# Design review: a nanobody against an Rrf2 family regulator

## The starting design and how it sits

The starting design is a 126-residue nanobody (VHH) set against a mostly helical face of an Rrf2 family transcriptional regulator from unclassified Candidatus Omnitrophota.

Target sequence: MKLSRKGEYALKALLALTVVYDERTLSLREISRQDKIPYKFLEQIMMLLKKTGFVQSAKGKYGGYALSRPPKKITLGEIIRAVEGPLSPIGTVEEIKKRIQSEEQHSGLYCTLLDVRNAIAEILDKKTLADVSKKSQDFSCFKSSHQMYYI

Starting design: QVQLVESGGGLVQAGGSLRLSCAASGNILSVKVMGWYRQTPGSQRELVATIGGDGNSYAGNTNYVDSVKGRFTISGDNAKNTVYLQMSSLKPEDTAVYYCNLLQFDRDSPETYEYWGQGTQVTVSS

This is the structural model for those sequences.
């Protein structure tokens, strides 16, 4: 699974709105400038995010955007599914299970791929916009890990 | 090159039910959002319900306007590129033209493609 440019920009835009949640709105221009997201991408991403219920626009000529739900209740998994589709590159959970049953000689492979998909989902469905925003403020990812490894 | 064909509108008494269908044909991309909007004369179109991703219904993939939560259910059938709006406990204020909408795009470019159906009238009488 590879995060697309739109997926990354969508997450960045939503994190910008997380920072100001319940205090004020941000315009497309503000988000584009602050997070270095090309304006055309951002305009289209916000249309998607509004249709899928992650953001709402403020009324009036000085409008802007805000999260439509608390950042503590918006998971990375639901955002990525909205922008990228299923979390598994080989299909839905149901399609993988069907292959396990129909291709017995390859069941070990598909069970392993299902385990990978489930591990990804467990991480992404338990991490919220609030959690990600807190890590950035605390720098905890960098401060708690002096070990580096290549994956 | 995408066409949306709506069906299922009509006249119904308050408290009744209707099921709207929208079949999409043509160049349908894998990342898309489909849904239903409604409009009364003199007003802007209002989002009613959307279903995102690959058109499958799962947690976090649907969005509803508050006034229809608990009464309307959006669902999809990927094999037919079709979405449905099951409308129950209909009220006179649900009277509107209902439009199917599809938004799809390439994840790595700014290009998006939005399509609308011609609309179907739903009229709820008391």
């Amino acid at each position: 699974m590879k995060l697309s440019r739109k997926g990354e920009y969508a997450l960045k835009a939503l994190l910008a709105l997380t920072v100001v949640y319940d205090e004020r709105t941000l315009s497309l221009r503000e988000i584009s400038r602050q997070d270095k997201i090309p304006y055309k991408f951002l305009e289209q991403i916000m249309m998607l995010l509004k249709k899928t219920g992650f953001v709402q626009s403020a009324k009036g000529k000085y409008g802007g955007y805000a999260l439509s739900r608390p950042p503590k209740k918006i998971t990375l998994g639901e955002i990525i599914r909205a922008v990228e589709g299923p979390l598994s590159p080989i299909g839905t959970v149901e399609e993988i299970k069907k292959r396990i049953q129909s291709e017995e000689q390859h069941s070990g492979l598909y069970c392993t791929l299902l385990d990978v998909r489930n591990a990804i989902a467990e991480i992404l469905d338990k991490k919220t916009l609030a959690d990600v925003s807190k890590k950035s403020q605390d720098f905890s990812c960098f401060k708690s890990s002096h070990q580096m490894y290549y994956i | 090159q995408v066409q949306l064909v709506e069906s299922g509108g009509g006249l119904v008494q308050a408290g009744g039910s209707l099921r709207l269908s929208c079949a999409a044909s043509g160049n349908i991309l894998s990342v898309k959002v489909m849904g239903w909007y409604r409009q009364t004369p003199g007003s802007q179109r209002e989002l009613v319900a959307t279903i995102g991703g690959d058109g499958n219904s799962y947690a976090g993939n649907t969005n509803y306007v508050d006034s229809v939560k608990g009464r309307f259910t959006i669902s999809g059938d990927n094999a037919k590129n079709t979405v449905y709006l099951q409308m129950s406990s209909l009220k006179p204020e649900d009277t509107a033209v209902y439009y199917c909408n599809l938004l799809q795009f390439d994840r790595d470019s700014p290009e998006t493609y939005e399509y609308w159906g011609q609309g179907t009238q739903v009229t709820v009488s008391s």

Every structure and outcome here reflects a prediction model's view of the interface, not a laboratory measurement. Numbering is sequential along each chain and follows no antibody scheme.

Target K51 is surrounded by the binder's framework residues Y37, L47 and N63, by T50 in CDR2, and by N101, L103 and E114 in CDR3. Beside it, binder V33, L103 and F105 cover target L48. The middle of CDR3 offers backbone hydrogen bonds to target K6, while binder R107 forms a salt bridge with target E84.

Each step makes substitutions in the binder and is compared with the current lead, the best design up to that point.

## CDR3 along the target's K40 to K51 stretch

In step 1, the N56Y+P110D substitutions reduce predicted affinity. Binder N56, in CDR2, has no steady contact to lose, whereas P110, in CDR3, rests against target K40 and F41. The variant cannot be placed with confidence. Trading a nonpolar ring for a carboxylate is a plausible cause, though the tyrosine may contribute.

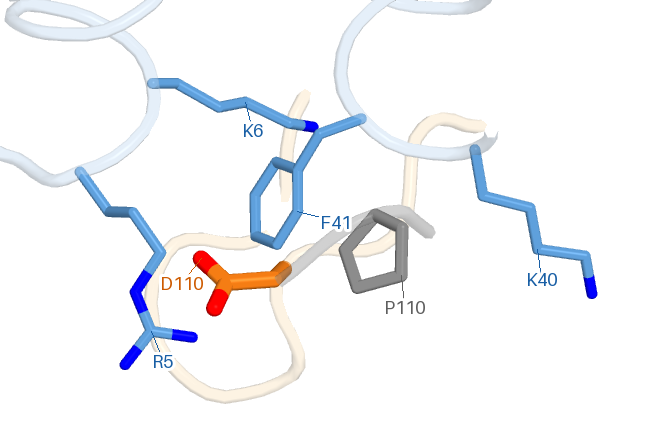
P110D laid onto the earlier pose, with the old side chain in gray, the new one in orange and target R5, K6, K40 and F41 in blue. Only one of the repeated predictions is pictured each time, with dashes for its possible hydrogen bonds; a bond that most other predictions lack is treated as absent in the text.

The expected effect of G53S+L103N, in step 2, is that binding gets weaker. Binder G53, in CDR2, only grazes target R81, but L103 lies against target M47, L48 and K51. No reliable pose emerges. Asparagine is close to leucine in size, but its polar amide probably suits this greasy patch poorly.

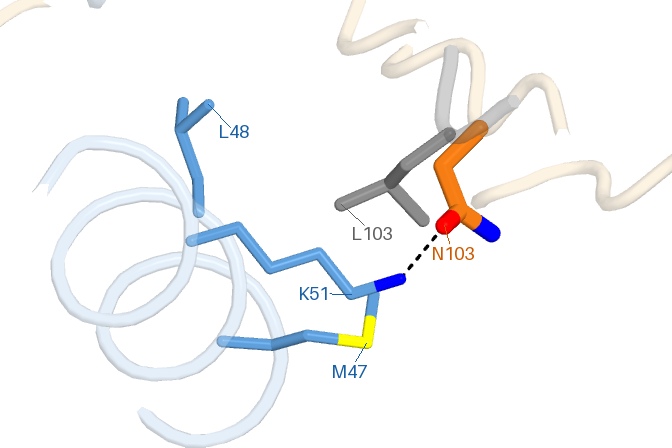
L103N beside target M47, L48 and K51.

Versus the current lead, P110K in step 3 is predicted to bind far worse. With proline gone from target K40 and F41, the model finds no convincing placement. This single substitution shows that the position matters. Lysine may be repelled by the basic surroundings, but since aspartate also appears in a losing variant, the loss of a compact nonpolar contact is the broader explanation.

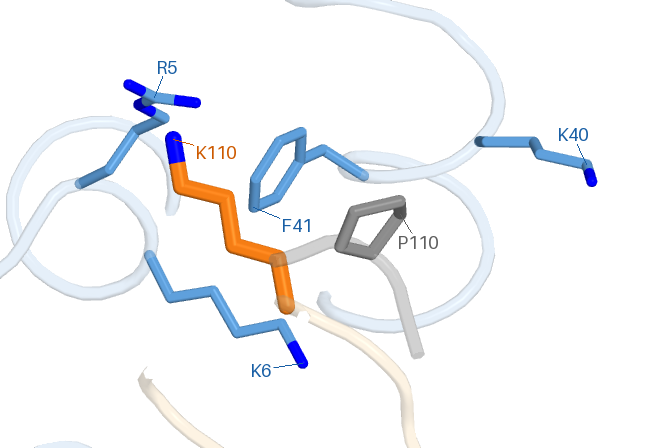
P110K laid onto the earlier pose, with target R5, K6, K40 and F41.

In step 4, the T112N variant shows improved predicted binding. Threonine at this CDR3 position touches and hydrogen bonds to target Q44. Asparagine keeps both contacts and adds hydrogen bonds to target K6 and the Q44 backbone, while the backbone of binder R107 gains one to target S4. The longer amide, both donor and acceptor, seems to bridge partners that the hydroxyl cannot span. T112N is carried forward.

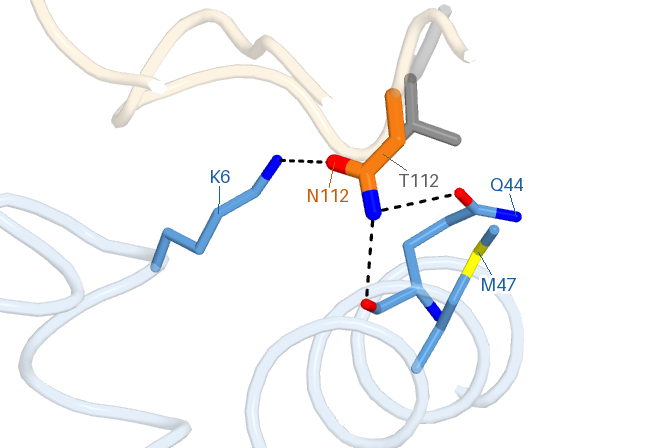
T112N with target K6, Q44 and M47.

Per the model, L103I+S109D in step 5 probably lowers affinity. Isoleucine retains target K51 but loses M47 and L48, although binder V33 picks up contact with the latter. In CDR3, D109 keeps serine's backbone hydrogen bond to target K6. Binder N101, D106 and R107 lose hydrogen bonds to target K51, K6 and S4, respectively. The contacts suggest that shape matters at 103 as well as hydrophobicity, though S109D may share the blame.

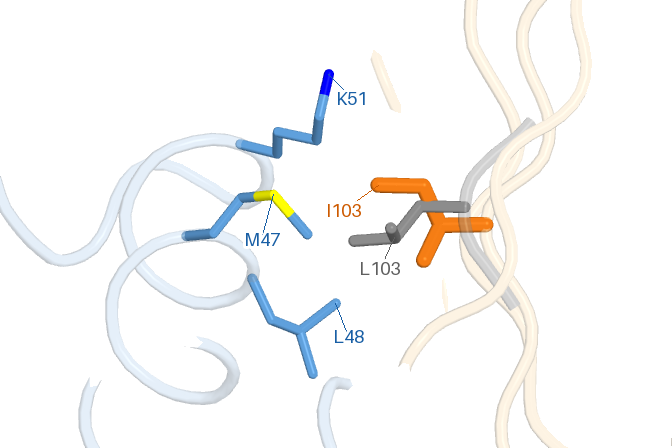
L103I with target M47, L48 and K51.

In step 6, the D106E+N112T substitutions reduce predicted affinity. In CDR3, E106 only brushes target K6, where aspartate makes a backbone hydrogen bond. Restoring T112 gives up the bonds to target K6 and the Q44 backbone, and the backbones of binder R107 and E111 release target S4 and K6. This agrees with step 4, so the separate cost of D106E is unknown.

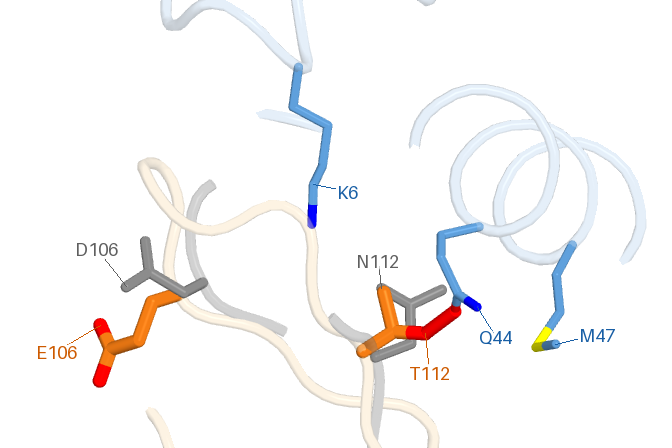
D106E+N112T with target K6, Q44 and M47.

## The L48 patch and the target's R81 to E84 flank

The expected effect of V33L+E114T, in step 7, is that binding gets much weaker. In the current lead, V33 of CDR1 touches target T52, and binder E114 contacts target M47 and forms a salt bridge with K51. The variant's placement is uncertain. Threonine cannot supply that charge pair, and leucine may crowd the CDR1 site, so either could be responsible.

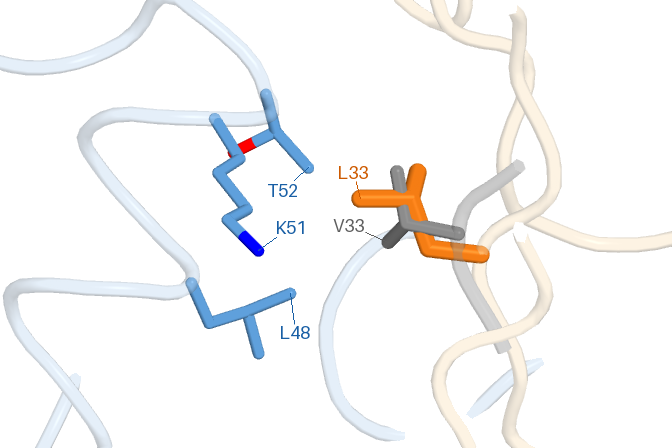
V33L near target L48, K51 and T52.

Versus the current lead, N56D+F105M in step 8 is predicted to bind about equally well. Binder N56 merely skims target T92, whereas D56 forms salt bridges with target R81 and R117. M105 keeps phenylalanine's contacts with target K6 and L48 but loses V83. Binder V31 and V33 gain contact with target V83 and K51, while binder R107 and D108 lose hydrogen bonds to the target's S4 to K6 segment. Gains and losses may cancel, and neither substitution is kept.

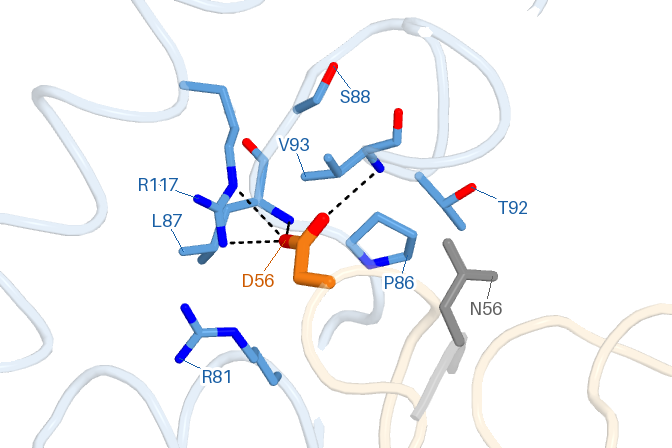
N56D with the old binder laid onto the new pose, among target residues including R81, T92 and R117.

In step 9, the L103D variant shows greatly reduced predicted binding. Leucine's contacts with target M47, L48 and K51 give way to a complex the model cannot settle. Aspartate might look like a partner for that lysine, but burying a charge against methionine and leucine probably costs more than any pairing returns.

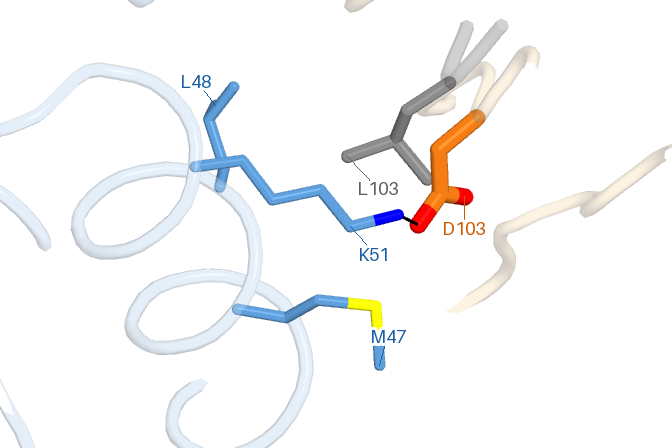
L103D beside target M47, L48 and K51.

Per the model, L103Q+P110F in step 10 probably lowers affinity sharply. The pair alters both the binder's contact with target M47, L48 and K51 and its contact with target K40 and F41, and no trustworthy pose results. Glutamine may be too polar and phenylalanine too bulky, but their effects cannot be separated.

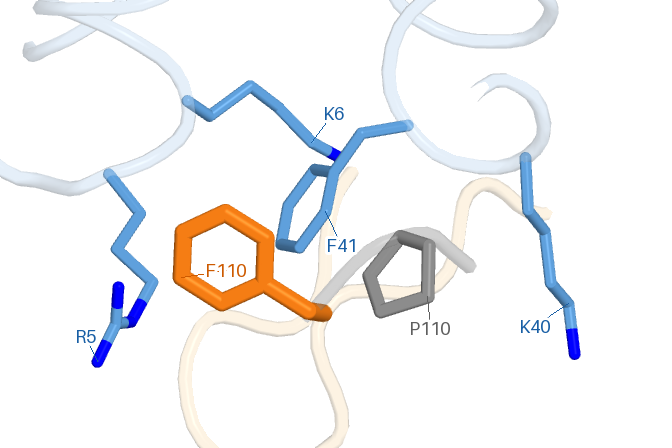
P110F laid onto the earlier pose, with target R5, K6, K40 and F41.

In step 11, the G52W+R107K substitutions greatly enhance predicted affinity. Binder G52, in CDR2, makes no lasting contact, whereas tryptophan lies against target T52 and A82. K107 preserves arginine's salt bridge with target E84 and its backbone bond to target S4. It loses the backbone pairing with target K6 but adds a hydrogen bond to the E84 backbone and packing against S4. Filling empty space with an indole ring is an attractive explanation, although neither substitution is tested alone. Both join T112N in the current lead.

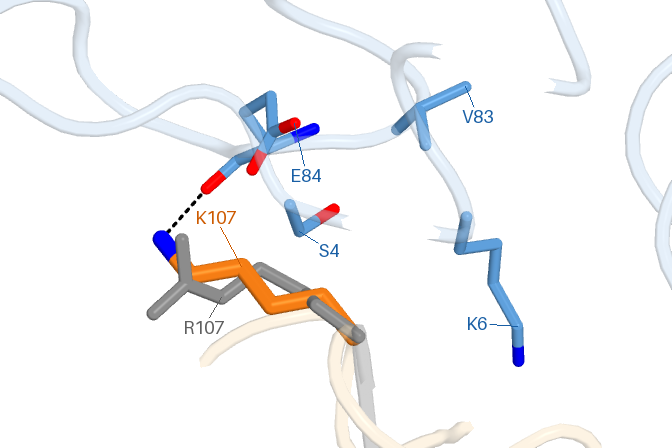
R107K with target S4, K6, V83 and E84.

## CDR3 around target K51 and K6

The expected effect of D54A+N101L, in step 12, is that binding gets weaker. In CDR2, alanine loses only a glancing contact with target T92. L101 still touches target K51 but cannot make asparagine's hydrogen bond. The likelier cost is that the lysine's charged tip loses a polar partner.

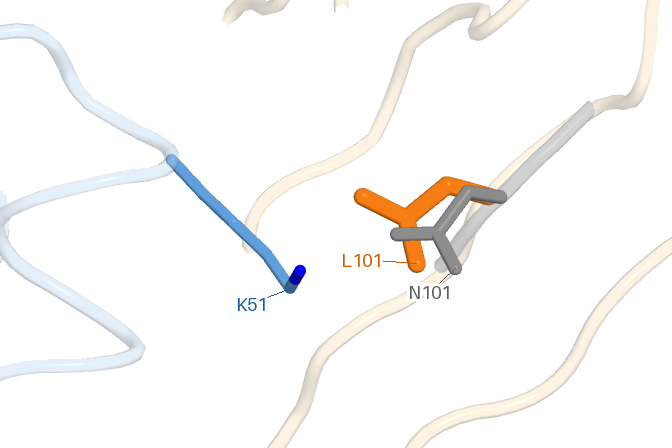
N101L beside target K51.

Versus the current lead, N101H+P110E in step 13 is predicted to bind far worse. Binder N101 hydrogen bonds to target K51 and P110 leans on target F41, but the variant has no dependable pose to compare. Histidine may fit poorly beside the lysine, and glutamate again brings charge to a nonpolar contact.

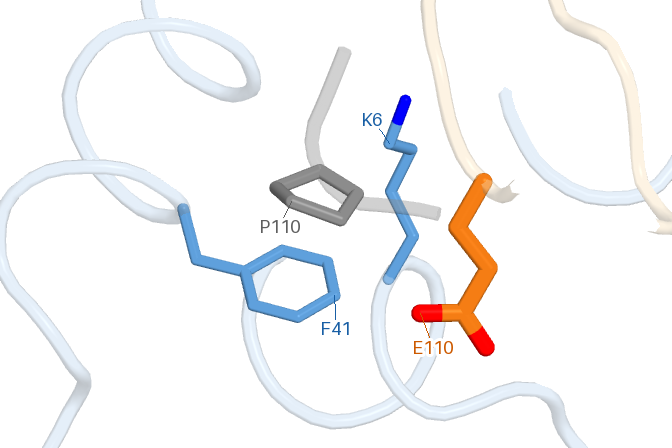
P110E laid onto the earlier pose, with target K6 and F41.

In step 14, the K107P+N112A variant shows reduced predicted binding. P107 abandons target S4 and E84, salt bridge included, and only skims target K6. A112 still touches target Q44 but makes none of asparagine's hydrogen bonds. Binder V31 and F105 lose target E84 and V83, while binder V33 and F105 gain target L48 and Q44. The new packing apparently cannot replace the lost polar contacts.

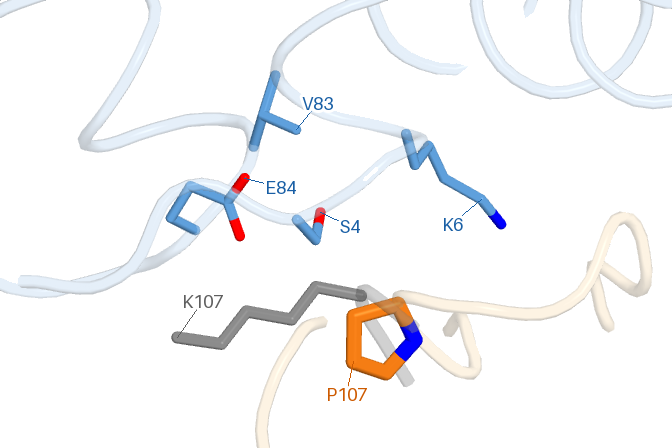
K107P with target S4, K6, V83 and E84.

Per the model, N101K+P110D in step 15 probably lowers affinity steeply. The pair replaces a hydrogen bond partner of target K51 and the ring against target F41, leaving the binding geometry unresolved. A lysine facing another lysine should be unfavorable, and the aspartate may add to the damage.

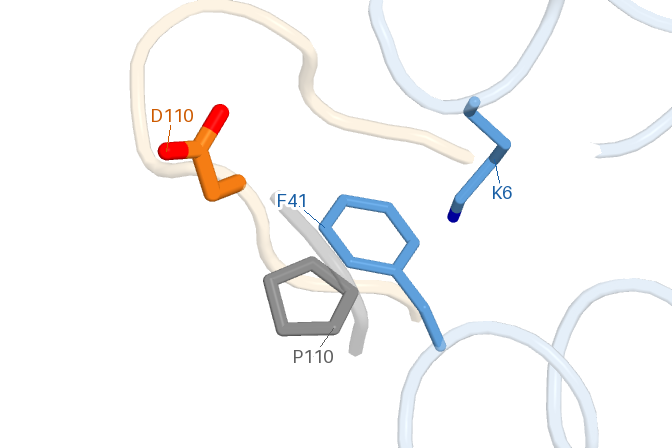
P110D laid onto the earlier pose, with target K6 and F41.

In step 16, the F105Q+S109H substitutions greatly reduce predicted affinity. Binder F105 sits among target K6, L48 and V83, and the S109 backbone bonds to that same lysine. The variant adopts a different pose, in which Q105 hydrogen bonds to target R5 and Y9 and touches P38, while binder H109 has no stable partner. Since the methionine variant holds its own in step 8, a large nonpolar residue at 105 may help seat the loop.

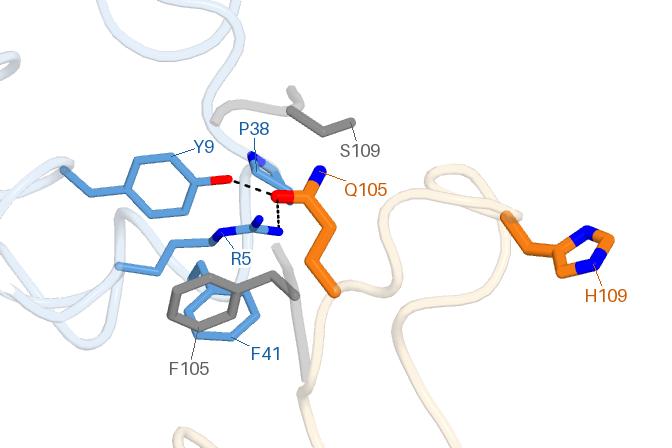
F105Q+S109H with the old binder laid onto the new pose, showing target R5, Y9, P38 and F41.

The expected effect of Q104N+D106P, in step 17, is that binding gets stronger. CDR3 position 104 has no consistent contact before or after. D106 makes only marginal contact with target K6 in the current lead, whereas the P106 backbone hydrogen bonds to it. Binder V31, V33 and F105 gain contacts with target V83, L48 and I45, respectively, though K107 loses its backbone bond to target S4. Proline may stiffen the loop in a useful shape, but an indirect effect of N104 remains possible. Both are carried forward.

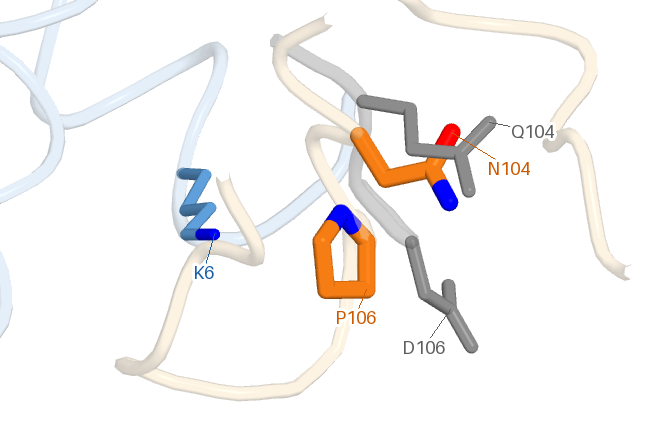
Q104N+D106P with target K6.

Versus the current lead, P110I in step 18 is predicted to bind about equally well. Isoleucine covers target K40 and F41 as proline does, and its backbone gains a hydrogen bond to target K6 as binder E111 loses one. The ring therefore seems dispensable if a modest aliphatic side chain replaces it. The current lead keeps P110.

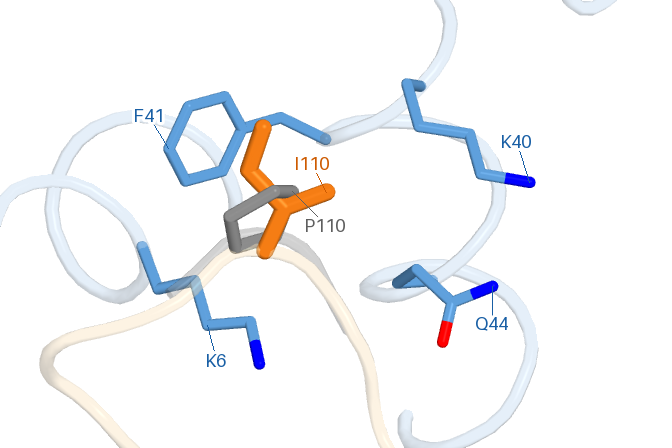
P110I with target K6, K40, F41 and Q44.

## The whole interface

The best design is that of step 17, carrying G52W+Q104N+D106P+R107K+T112N. It is predicted to bind far better than the start, with a confidently modelled interface.

Final design: QVQLVESGGGLVQAGGSLRLSCAASGNILSVKVMGWYRQTPGSQRELVATIWGDGNSYAGNTNYVDSVKGRFTISGDNAKNTVYLQMSSLKPEDTAVYYCNLLNFPKDSPENYEYWGQGTQVTVSS

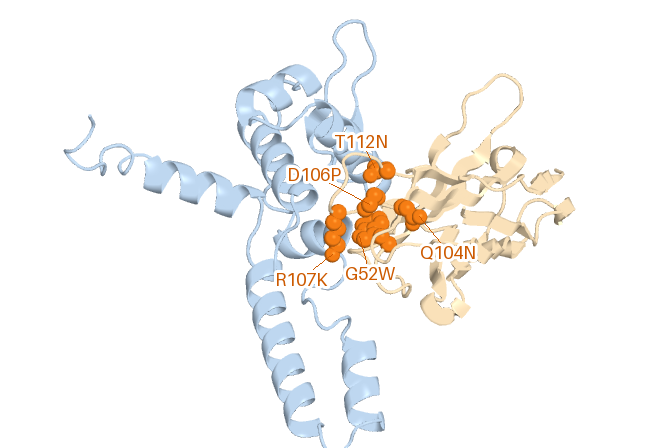
The final complex, with the target in pale blue, the binder in pale orange and side chains that differ from the start as orange spheres.

The predictions favor a nonpolar center with polar partners for target K51 and K6. Binder L103 covers target M47 and L48, and a large hydrophobic residue at 105 lies beside it, with phenylalanine reaching target I45 and V83. Binder W52, introduced together with K107, extends the contact to target T52 and A82. Proline or isoleucine at 110 suits target K40 and F41.

For the polar contacts, the favored design keeps binder Y37, N101 and an acidic 114 around target K51, and a positive residue at 107 facing target E84. Binder N112 bridges target K6 and Q44, while the CDR3 backbone, including P106, supplies further bonds to that lysine.

The clearest things to avoid are aspartate at 103 and lysine at 110, each damaging alone. Paired substitutions also argue, less directly, against polar or beta-branched residues at 103, acidic or aromatic residues at 110, a polar residue at 105, and replacing the binder's partners for target K51.